# Changes to a nanobody directed against a DUF5666 domain

The target is a DUF5666 domain-containing protein from Bacteria candidate phyla.

Target sequence: MTNTDKWEKVEMAPTWDFEESSEMIGTFIITEDKVGPNESKMHTFDVEGSIFGVWGNTVLDDRLKQVQPGDKAKIVYVGLEKSEKSGREYKNFEVYRSKKIGKSDES

Starting nanobody, numbered sequentially along the chain: QVQLQESGGGLVQPGGSLRLSCAASGSDISDKSVGWYRQAPGKQREPVAISATDGKLTYAEPVKGRFTISRDNAQNKVYLQMNSLKPEDTAVYYCWLLDKAIFRFSWGQGTQVTVSS

This is the structural model for those sequences.
């Protein structure tokens, strides 16, 4: 580049690597469709002040339907499993939702 | 480089209203997801309201029926109308933008909202 334009590096935000850490605990923010060049579904979480994406799949998408923005959730990667119907391998997850810590009534 | 600048915060009595604005530059918001976070002292940030790229609006349970997110794509701005404010709404409010094509999440500097008598 030989002109006077200012340039910045364009990067994707990090995604959670379940092979490095099979358990993610974070606050759910949003699910978006058609994310990235493969137009995949992405679930975005705030993990202790850092933003992480979690790539969707059929199992994870379905289980996250019960998680609302602001809920604290735990996602556990269980491993690869095989669909009895299709025979295809898929990543299986367990999803837990923490009940928000109860607040005492203010007096 | 995306820059987000919030404004409209301040001190308001319980039951009052405020309207927050977020001016975006360096990115066209028309094909981005946008929203608002807040962080109260000593607490983790929490989502407040979301305007997704498909037009869906989502609100956190504590603010449903009281807050309204909107956007003006022509002026590249995002708004949060906050009605029936409560002391528990006291926080720094952050505008955010998600460019889903490259999954880049951008934040504003924040604007303080204080709800107190």
């Amino acid at each position: 580049m030989t002109n006077t334009d200012k340039w910045e590096k364009v990067e994707m935000a990090p995604t959670w690597d379940f092979e490095e850490s099979s358990e993610m605990i974070g606050t759910f923010i949003i699910t978006e469709d058609k994310v990235g060049p493969n137009e995949s579904k992405m679930h975005t979480f705030d993990v202790e002040g850092s933003i992480f994406g979690v790539w969707g799949n059929t199992v994870l998408d379905d289980r996250l339907k019960q998680v609302q923005p602001g809920d604290k959730a735990k996602i556990v990667y269980v491993g690869l499993e095989k669909s009895e119907k299709s025979g295809r391998e898929y990543k299986n997850f367990e999803v837990y939702r923490s009940k928000k810590i109860g607040k005492s009534d203010e007096s | 480089q995306v820059q987000l600048q919030e404004s409209g915060g301040g001190l308001v009595q319980p039951g009052g209203s405020l309207r927050l604005s977020c001016a975006a530059s360096g990115s066209d918001i028309s094909d981005k997801s946008v929203g608002w976070y807040r962080q109260a002292p000593g607490k983790q940030r929490e989502p407040v309201a979301i305007s997704a790229t498909d037009g869906k609006l989502t609100y956190a349970e504590p603010v449903k029926g009281r807050f309204t997110i909107s956007r003006d794509n022509a002026q590249n701005k995002v708004y949060l109308q906050m009605n029936s404010l409560k002391p528990e709404d006291t926080a720094v409010y952050y505008c955010w933008l998600l460019d889903k094509a490259i999954f880049r999440f951008s934040w504003g500097q924040g604007t303080q909202v204080t709800v107190s008598s």

All structures and effects on binding are a prediction model's estimates, and none has been measured.

## 1. Positions 58 and 103

The first mutant changes the binder's Thr58 to Ile and Phe103 to Val. In CDR2, Thr58 rests on target Pro69; in CDR3, Phe103 bonds backbone to backbone with target Ala13 and contacts Val35, Met42, Thr44 and Gly53. The mutant is predicted to grip worse than the reference (the best design so far, here the starting one). No reliable complex emerges, perhaps because valine covers too little surface.

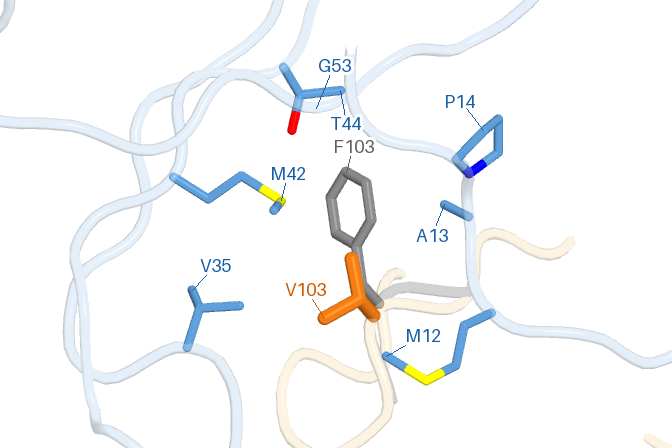
Phe103 to Val near target Ala13, Met42 and Thr44, with the old side chain gray, the new one orange and target residues blue. These views use one predicted model apiece and draw its polar contacts as dashes; the description keeps to bonds found in a majority of the models.

## 2. Positions 33 and 98

Ser33 changes to Asn in CDR1 and Leu98 to Phe in CDR3. The serine hydrogen-bonds to target Glu32, which the leucine also touches. Modelled binding moves downward. The placement becomes uncertain, possibly from crowding around Glu32, although either change could be responsible.

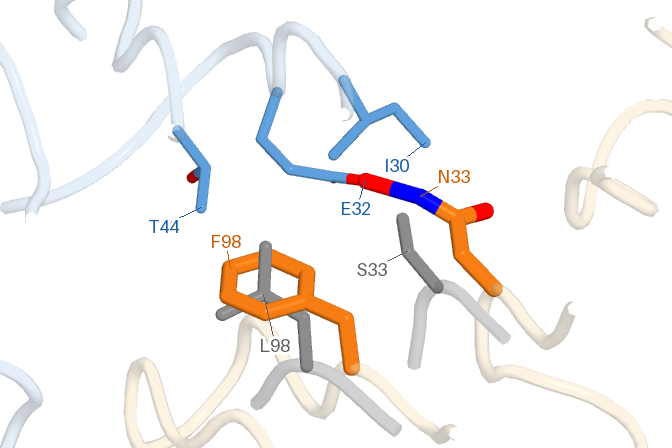
Ser33 to Asn and Leu98 to Phe beside target Ile30, Glu32 and Thr44.

## 3. Positions 52 and 100

Ala52, which grazes target Ile30 and Glu32, changes to Tyr. Lys100, which contacts target Val35 and hydrogen-bonds to the Asp33 backbone, changes to Glu. Predicted binding deteriorates, leaving no dependable structure. Tyrosine may be too bulky, and glutamate may be repelled by this acidic stretch.

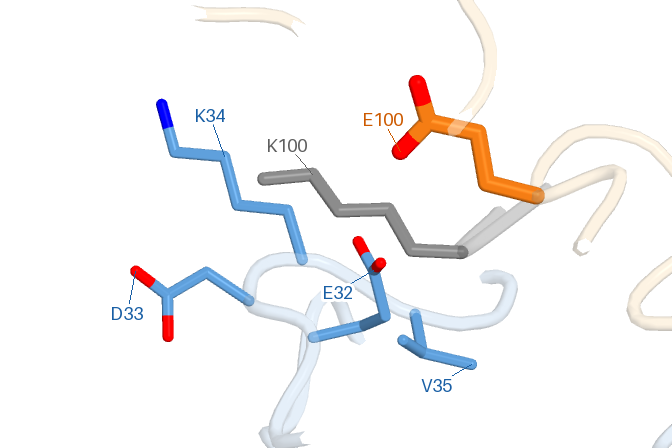
Lys100 to Glu beside target Glu32, Asp33 and Val35.

## 4. Positions 53 and 103

Thr53, hydrogen-bonded to target Glu32, changes to Leu, as does Phe103 beside target Ala13 and Met42. The target is expected to find this mutant a looser partner. The model cannot place it securely; one possible cause is that leucine lacks threonine's hydrogen-bonding hydroxyl.

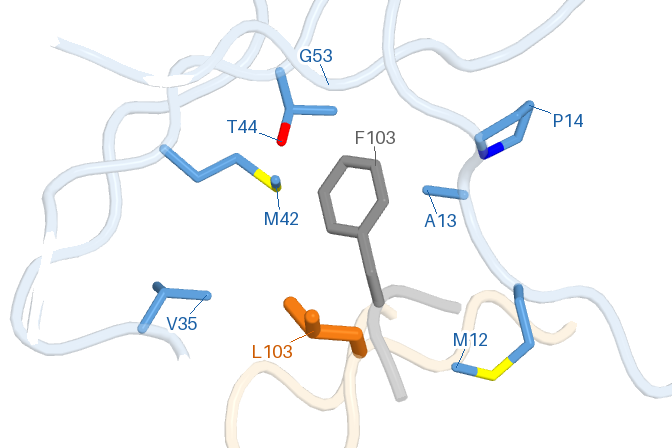
Phe103 to Leu near target Ala13, Met42 and Thr44.

## 5. Positions 50 and 52

Ile50 changes to Asn and Ala52 to Ser. The isoleucine lies against target Ile30 and Pro69, while the alanine makes only glancing contact. This mutant is predicted to grip better and becomes the reference.

Asn50 keeps the Ile30 contact and hydrogen-bonds to the target's Ile29 backbone, while Ser52 remains peripheral. Binder Thr53 gains a backbone bond to target Glu32, although Leu98 loosens from that residue and binder Asp54 approaches the like-charged target Asp33. The new hydrogen bonds plausibly anchor CDR2 along the target strand.

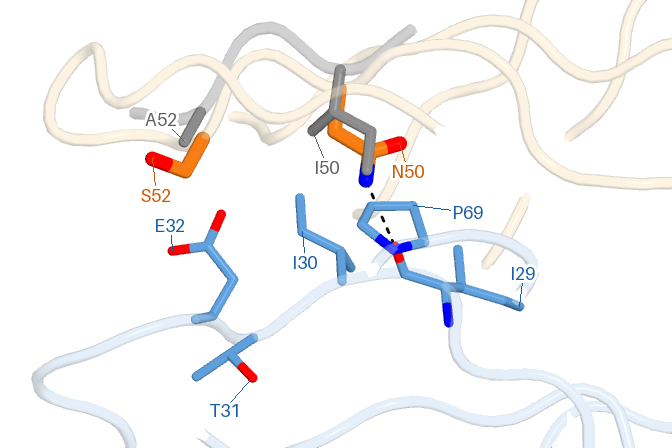
Ile50 to Asn and Ala52 to Ser beside target Ile29, Ile30 and Glu32.

## 6. Positions 59 and 104

Tyr59, which brushes target Gln68 and Pro69, changes to Met. Arg104, salt-bridged to target Glu8 in the current reference, changes to Lys. Per the model, binding moves downward. Met59 only skims Pro69 and Lys104 only skims target Glu11, so the lost salt bridge, with nothing replacing it, may explain the decline.

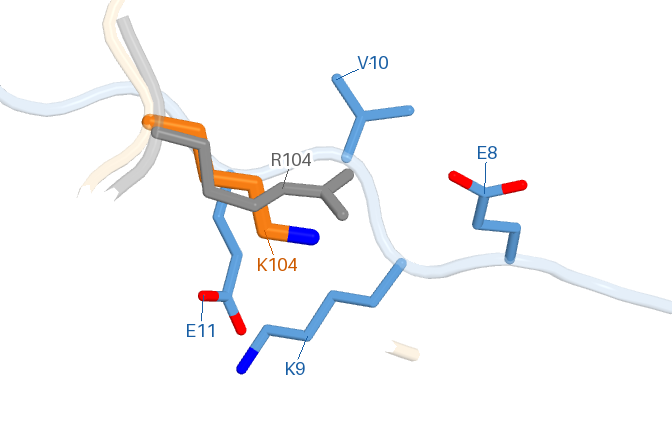
Arg104 to Lys near target Glu8, Val10 and Glu11.

## 7. Positions 102 and 105

Ile102, resting on target Val10, changes to Leu. Phe105, lying against target Ile29, Thr44 and Ile51, changes to Gln. Predicted binding deteriorates sharply, and no credible complex remains. Replacing an aromatic ring with a polar amide on a largely hydrophobic patch seems the likelier cause.

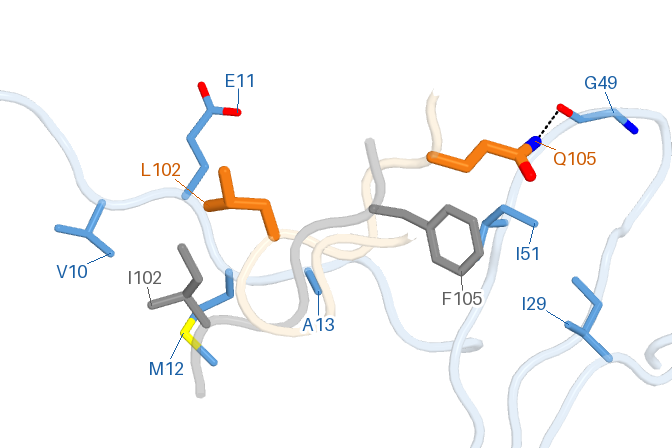
Phe105 to Gln and Ile102 to Leu near target Val10, Ile29 and Ile51.

## 8. Positions 103 and 104

Phe103 changes to Met and Arg104 to Tyr. The ring covers target Ala13, Met42, Thr44, Phe52 and Gly53, and the arginine pairs with target Glu8. The target is expected to find this a tighter partner, and both changes are kept.

Met103 retains the Ala13 backbone bond and touches Met42. Tyr104 trades the salt bridge for packing on target Met12, and Phe105 gains a backbone bond with target Glu11. CDR3 may now pair more closely with this strand, making up for the narrower contact at 103.

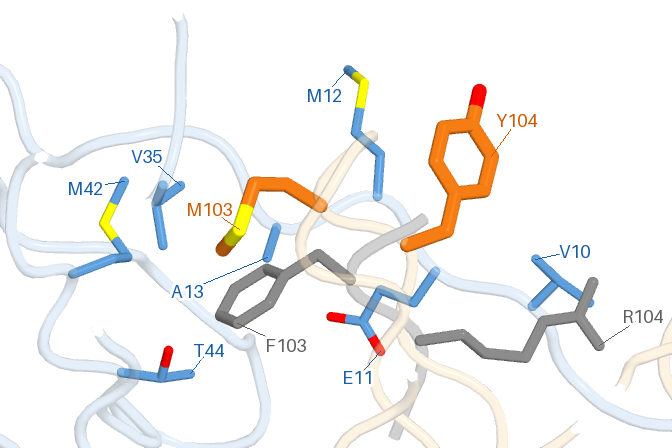
Phe103 to Met and Arg104 to Tyr near target Met12, Ala13 and Met42.

## 9. Positions 103 and 104 again

Met103, on target Met42, and Tyr104, on target Met12, each change to Arg. The mutant is predicted to grip worse. Both arginines keep these contacts and add others, at target Ala13 and Val10, and Leu98 regains Glu32. However, Thr53 loses its hold on Glu32, suggesting an unfavorable shift of the whole binder.

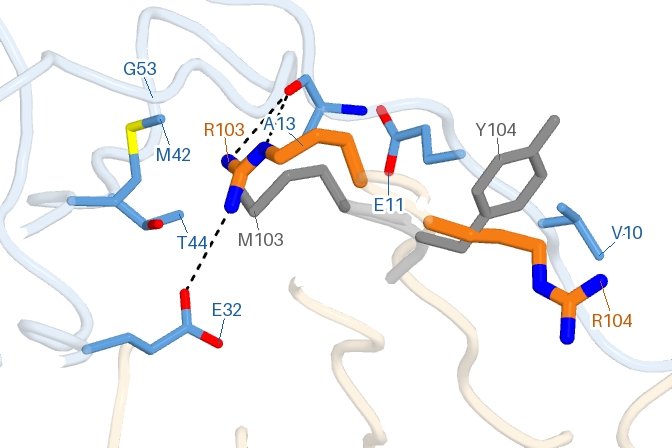
Met103 to Arg and Tyr104 to Arg near target Val10, Ala13 and Met42.

## 10. Positions 33 and 59

Ser33, hydrogen-bonded to target Glu32, changes to Arg, and Tyr59, at the rim by target Pro69, changes to Val. Modelled binding moves steeply downward, with no trustworthy placement. Although its charge complements Glu32, arginine may be too large to fit.

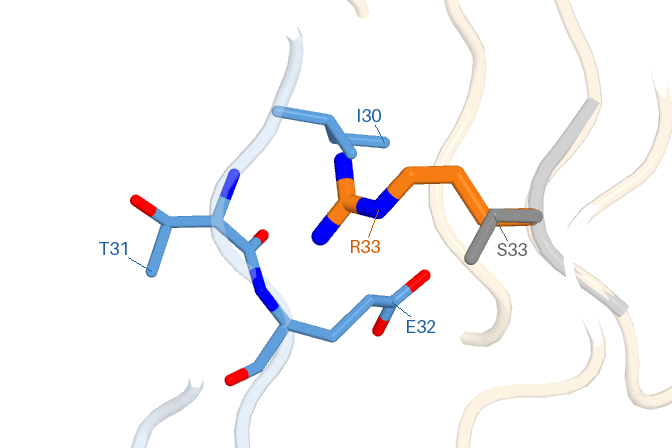
Ser33 to Arg, laid onto the earlier design's pose, beside target Ile30, Thr31 and Glu32.

## 11. Positions 33 and 58

Ser33 changes to Gly and Thr58 to Gln; they contact target Glu32 and Pro69, respectively. Predicted binding improves, and this mutant becomes the reference.

Gly33 bonds to Glu32 through its backbone, Gln58 still rests on Pro69, and Phe105 gains contact with target Thr44. Thr53 loses its packing on Glu32, and Lys100 a salt bridge to it. Glycine may let CDR1 approach more closely, though its contribution is not isolated.

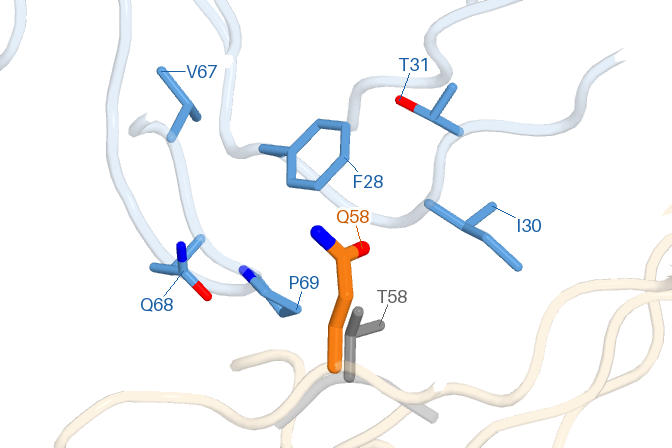
Thr58 to Gln near target Phe28, Gln68 and Pro69.

## 12. Positions 52 and 100 again

Ser52, which skims target Ile30 to Glu32, changes to Tyr. Lys100, which lies on target Glu32 and Val35 and bonds to the Asp33 backbone, changes to Leu. The target is expected to find this a far looser partner. No reliable structure results: tyrosine may again lack room, and leucine cannot supply lysine's charge or hydrogen bond.

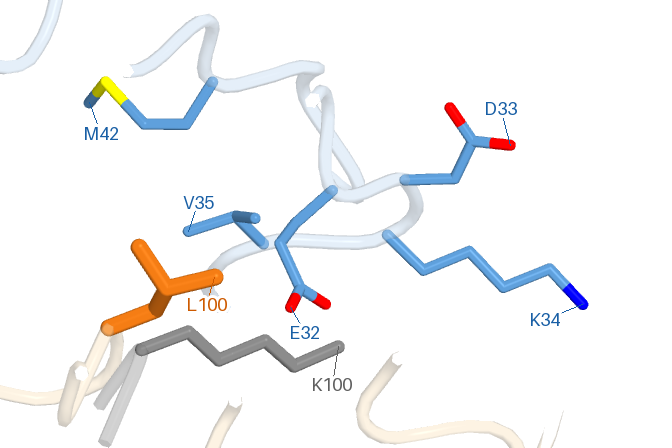
Lys100 to Leu beside target Glu32, Asp33 and Val35.

## 13. Positions 33 and 100

Gly33, bonded to target Glu32, changes to Leu, and Lys100, reaching target Asp33, changes to Asn. The predicted grip is far worse, and the binder's position is unresolved. Leucine may crowd Glu32, while asparagine is shorter than lysine and uncharged.

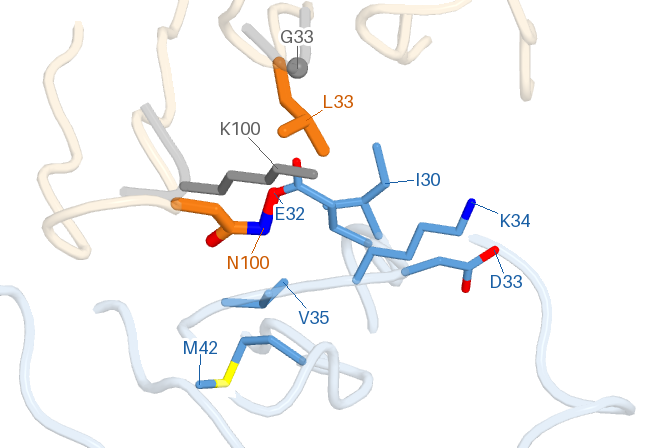
Lys100 to Asn and Gly33 to Leu near target Glu32, Asp33 and Val35.

## 14. Positions 59 and 98

Tyr59 changes to Val and Leu98 to Phe. The tyrosine brushes target Gln68 and Pro69, and the leucine now only grazes target Ile30, Glu32 and Thr44. Per the model, binding moves upward, and both changes are carried forward.

Val59 remains marginal, whereas Phe98 settles on Glu32 and Thr44, and Phe105 gains target Ala13. The ring probably fills space that leucine leaves empty. Both changes appear in earlier unfavorable mutants (2 and 10), which points to the larger residues at 33, or the different background, as the problem there.

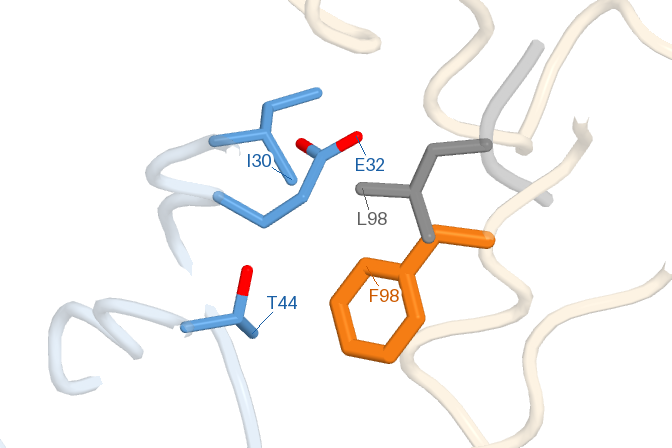
Leu98 to Phe beside target Ile30, Glu32 and Thr44.

## 15. Positions 50 and 58

Asn50, bonded to the target's Ile29 backbone, changes to Phe, and Gln58, on target Pro69, changes to Ile. Predicted binding deteriorates markedly, without a convincing complex. Phenylalanine cannot make asparagine's bond, but Ile58, also present in the first mutant, may share the blame.

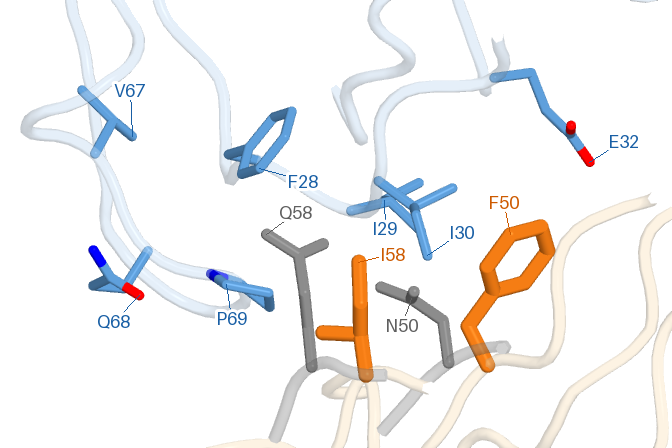
Asn50 to Phe and Gln58 to Ile near target Ile29, Ile30 and Pro69.

## 16. Positions 58 and 104

Gln58, on target Pro69, changes to Met, and Tyr104, on target Val10 and Met12, changes to Gln. The target is expected to find this an essentially unchanged partner, so the reference stands. Met58 additionally reaches target Phe28 and Gln68, Gln104 preserves tyrosine's contacts, and binder Trp107 gains target Glu11. Both positions seem tolerant, unless opposing effects cancel.

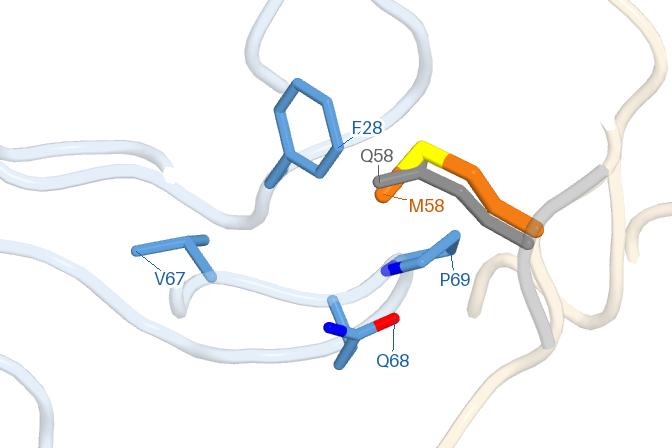
Gln58 to Met near target Phe28, Gln68 and Pro69.

## 17. Positions 50 and 53

Asn50 changes back to Ile and Thr53 to Arg. They hydrogen-bond to the target's Ile29 backbone and Glu32, respectively. This mutant is predicted to grip far worse and cannot be placed reliably. Because the starting design accommodates Ile50, Arg53 or the combined loss of polar anchors is the likelier cause.

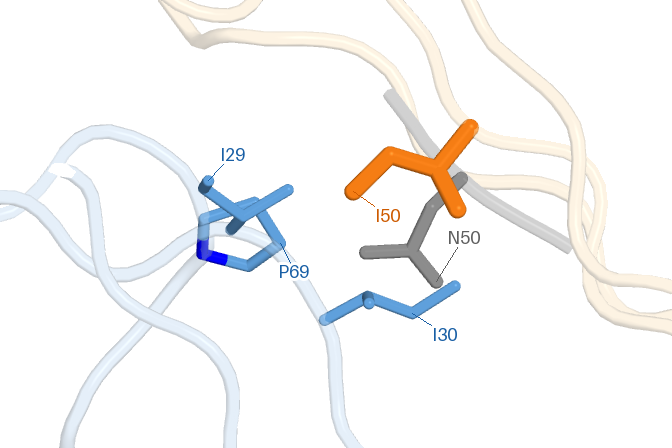
Asn50 to Ile beside target Ile29, Ile30 and Pro69.

## The final design and what the target favors

Mutant 14 is the best overall, with a confidently modelled interface and far better predicted binding than the starting design. It carries Gly33, Asn50, Ser52, Gln58, Val59, Phe98, Met103 and Tyr104.

Final sequence: QVQLQESGGGLVQPGGSLRLSCAASGSDISDKGVGWYRQAPGKQREPVANSSTDGKLQVAEPVKGRFTISRDNAQNKVYLQMNSLKPEDTAVYYCWLFDKAIMYFSWGQGTQVTVSS

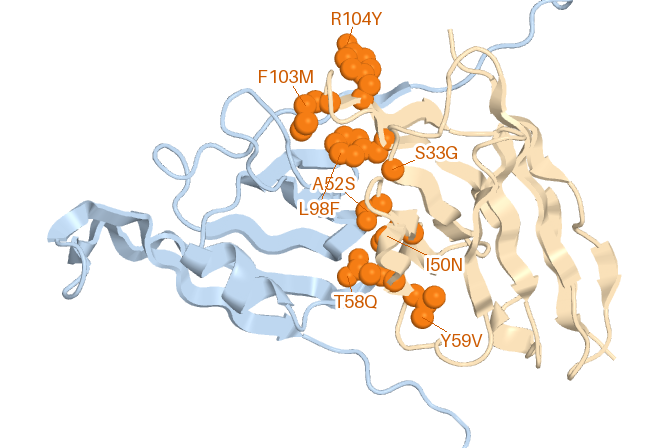
The final complex, with the target pale blue, the binder pale orange and side chains that differ from the start as orange spheres.

The predictions favor a binder that pairs its backbone with the target's, as Met103, Phe105 and Trp107 do with target Ala13, Glu11 and Lys9. They also favor hydrophobic cover of target Ile29, Ile30, Thr44 and Ile51, supplied by binder Tyr37, Pro47, Trp96, Phe98 and Phe105. Framework Arg45 adds salt bridges to target Glu11 and Asp46.

Along target Ile29 to Asp33, the preference is for compact residues and hydrogen bonds: glycine at binder position 33, asparagine at 50, serine at 52 and threonine at 53, with lysine reaching in from 100. Positions 58 and 104 appear more flexible.

Since every change is tested in a pair, the cautions are provisional. The predictions argue against bulk at 33, 52 or 53, hydrophobic replacements for Asn50, isoleucine at 58, valine, leucine or arginine at 103, and giving up Lys100 or the ring of Phe105.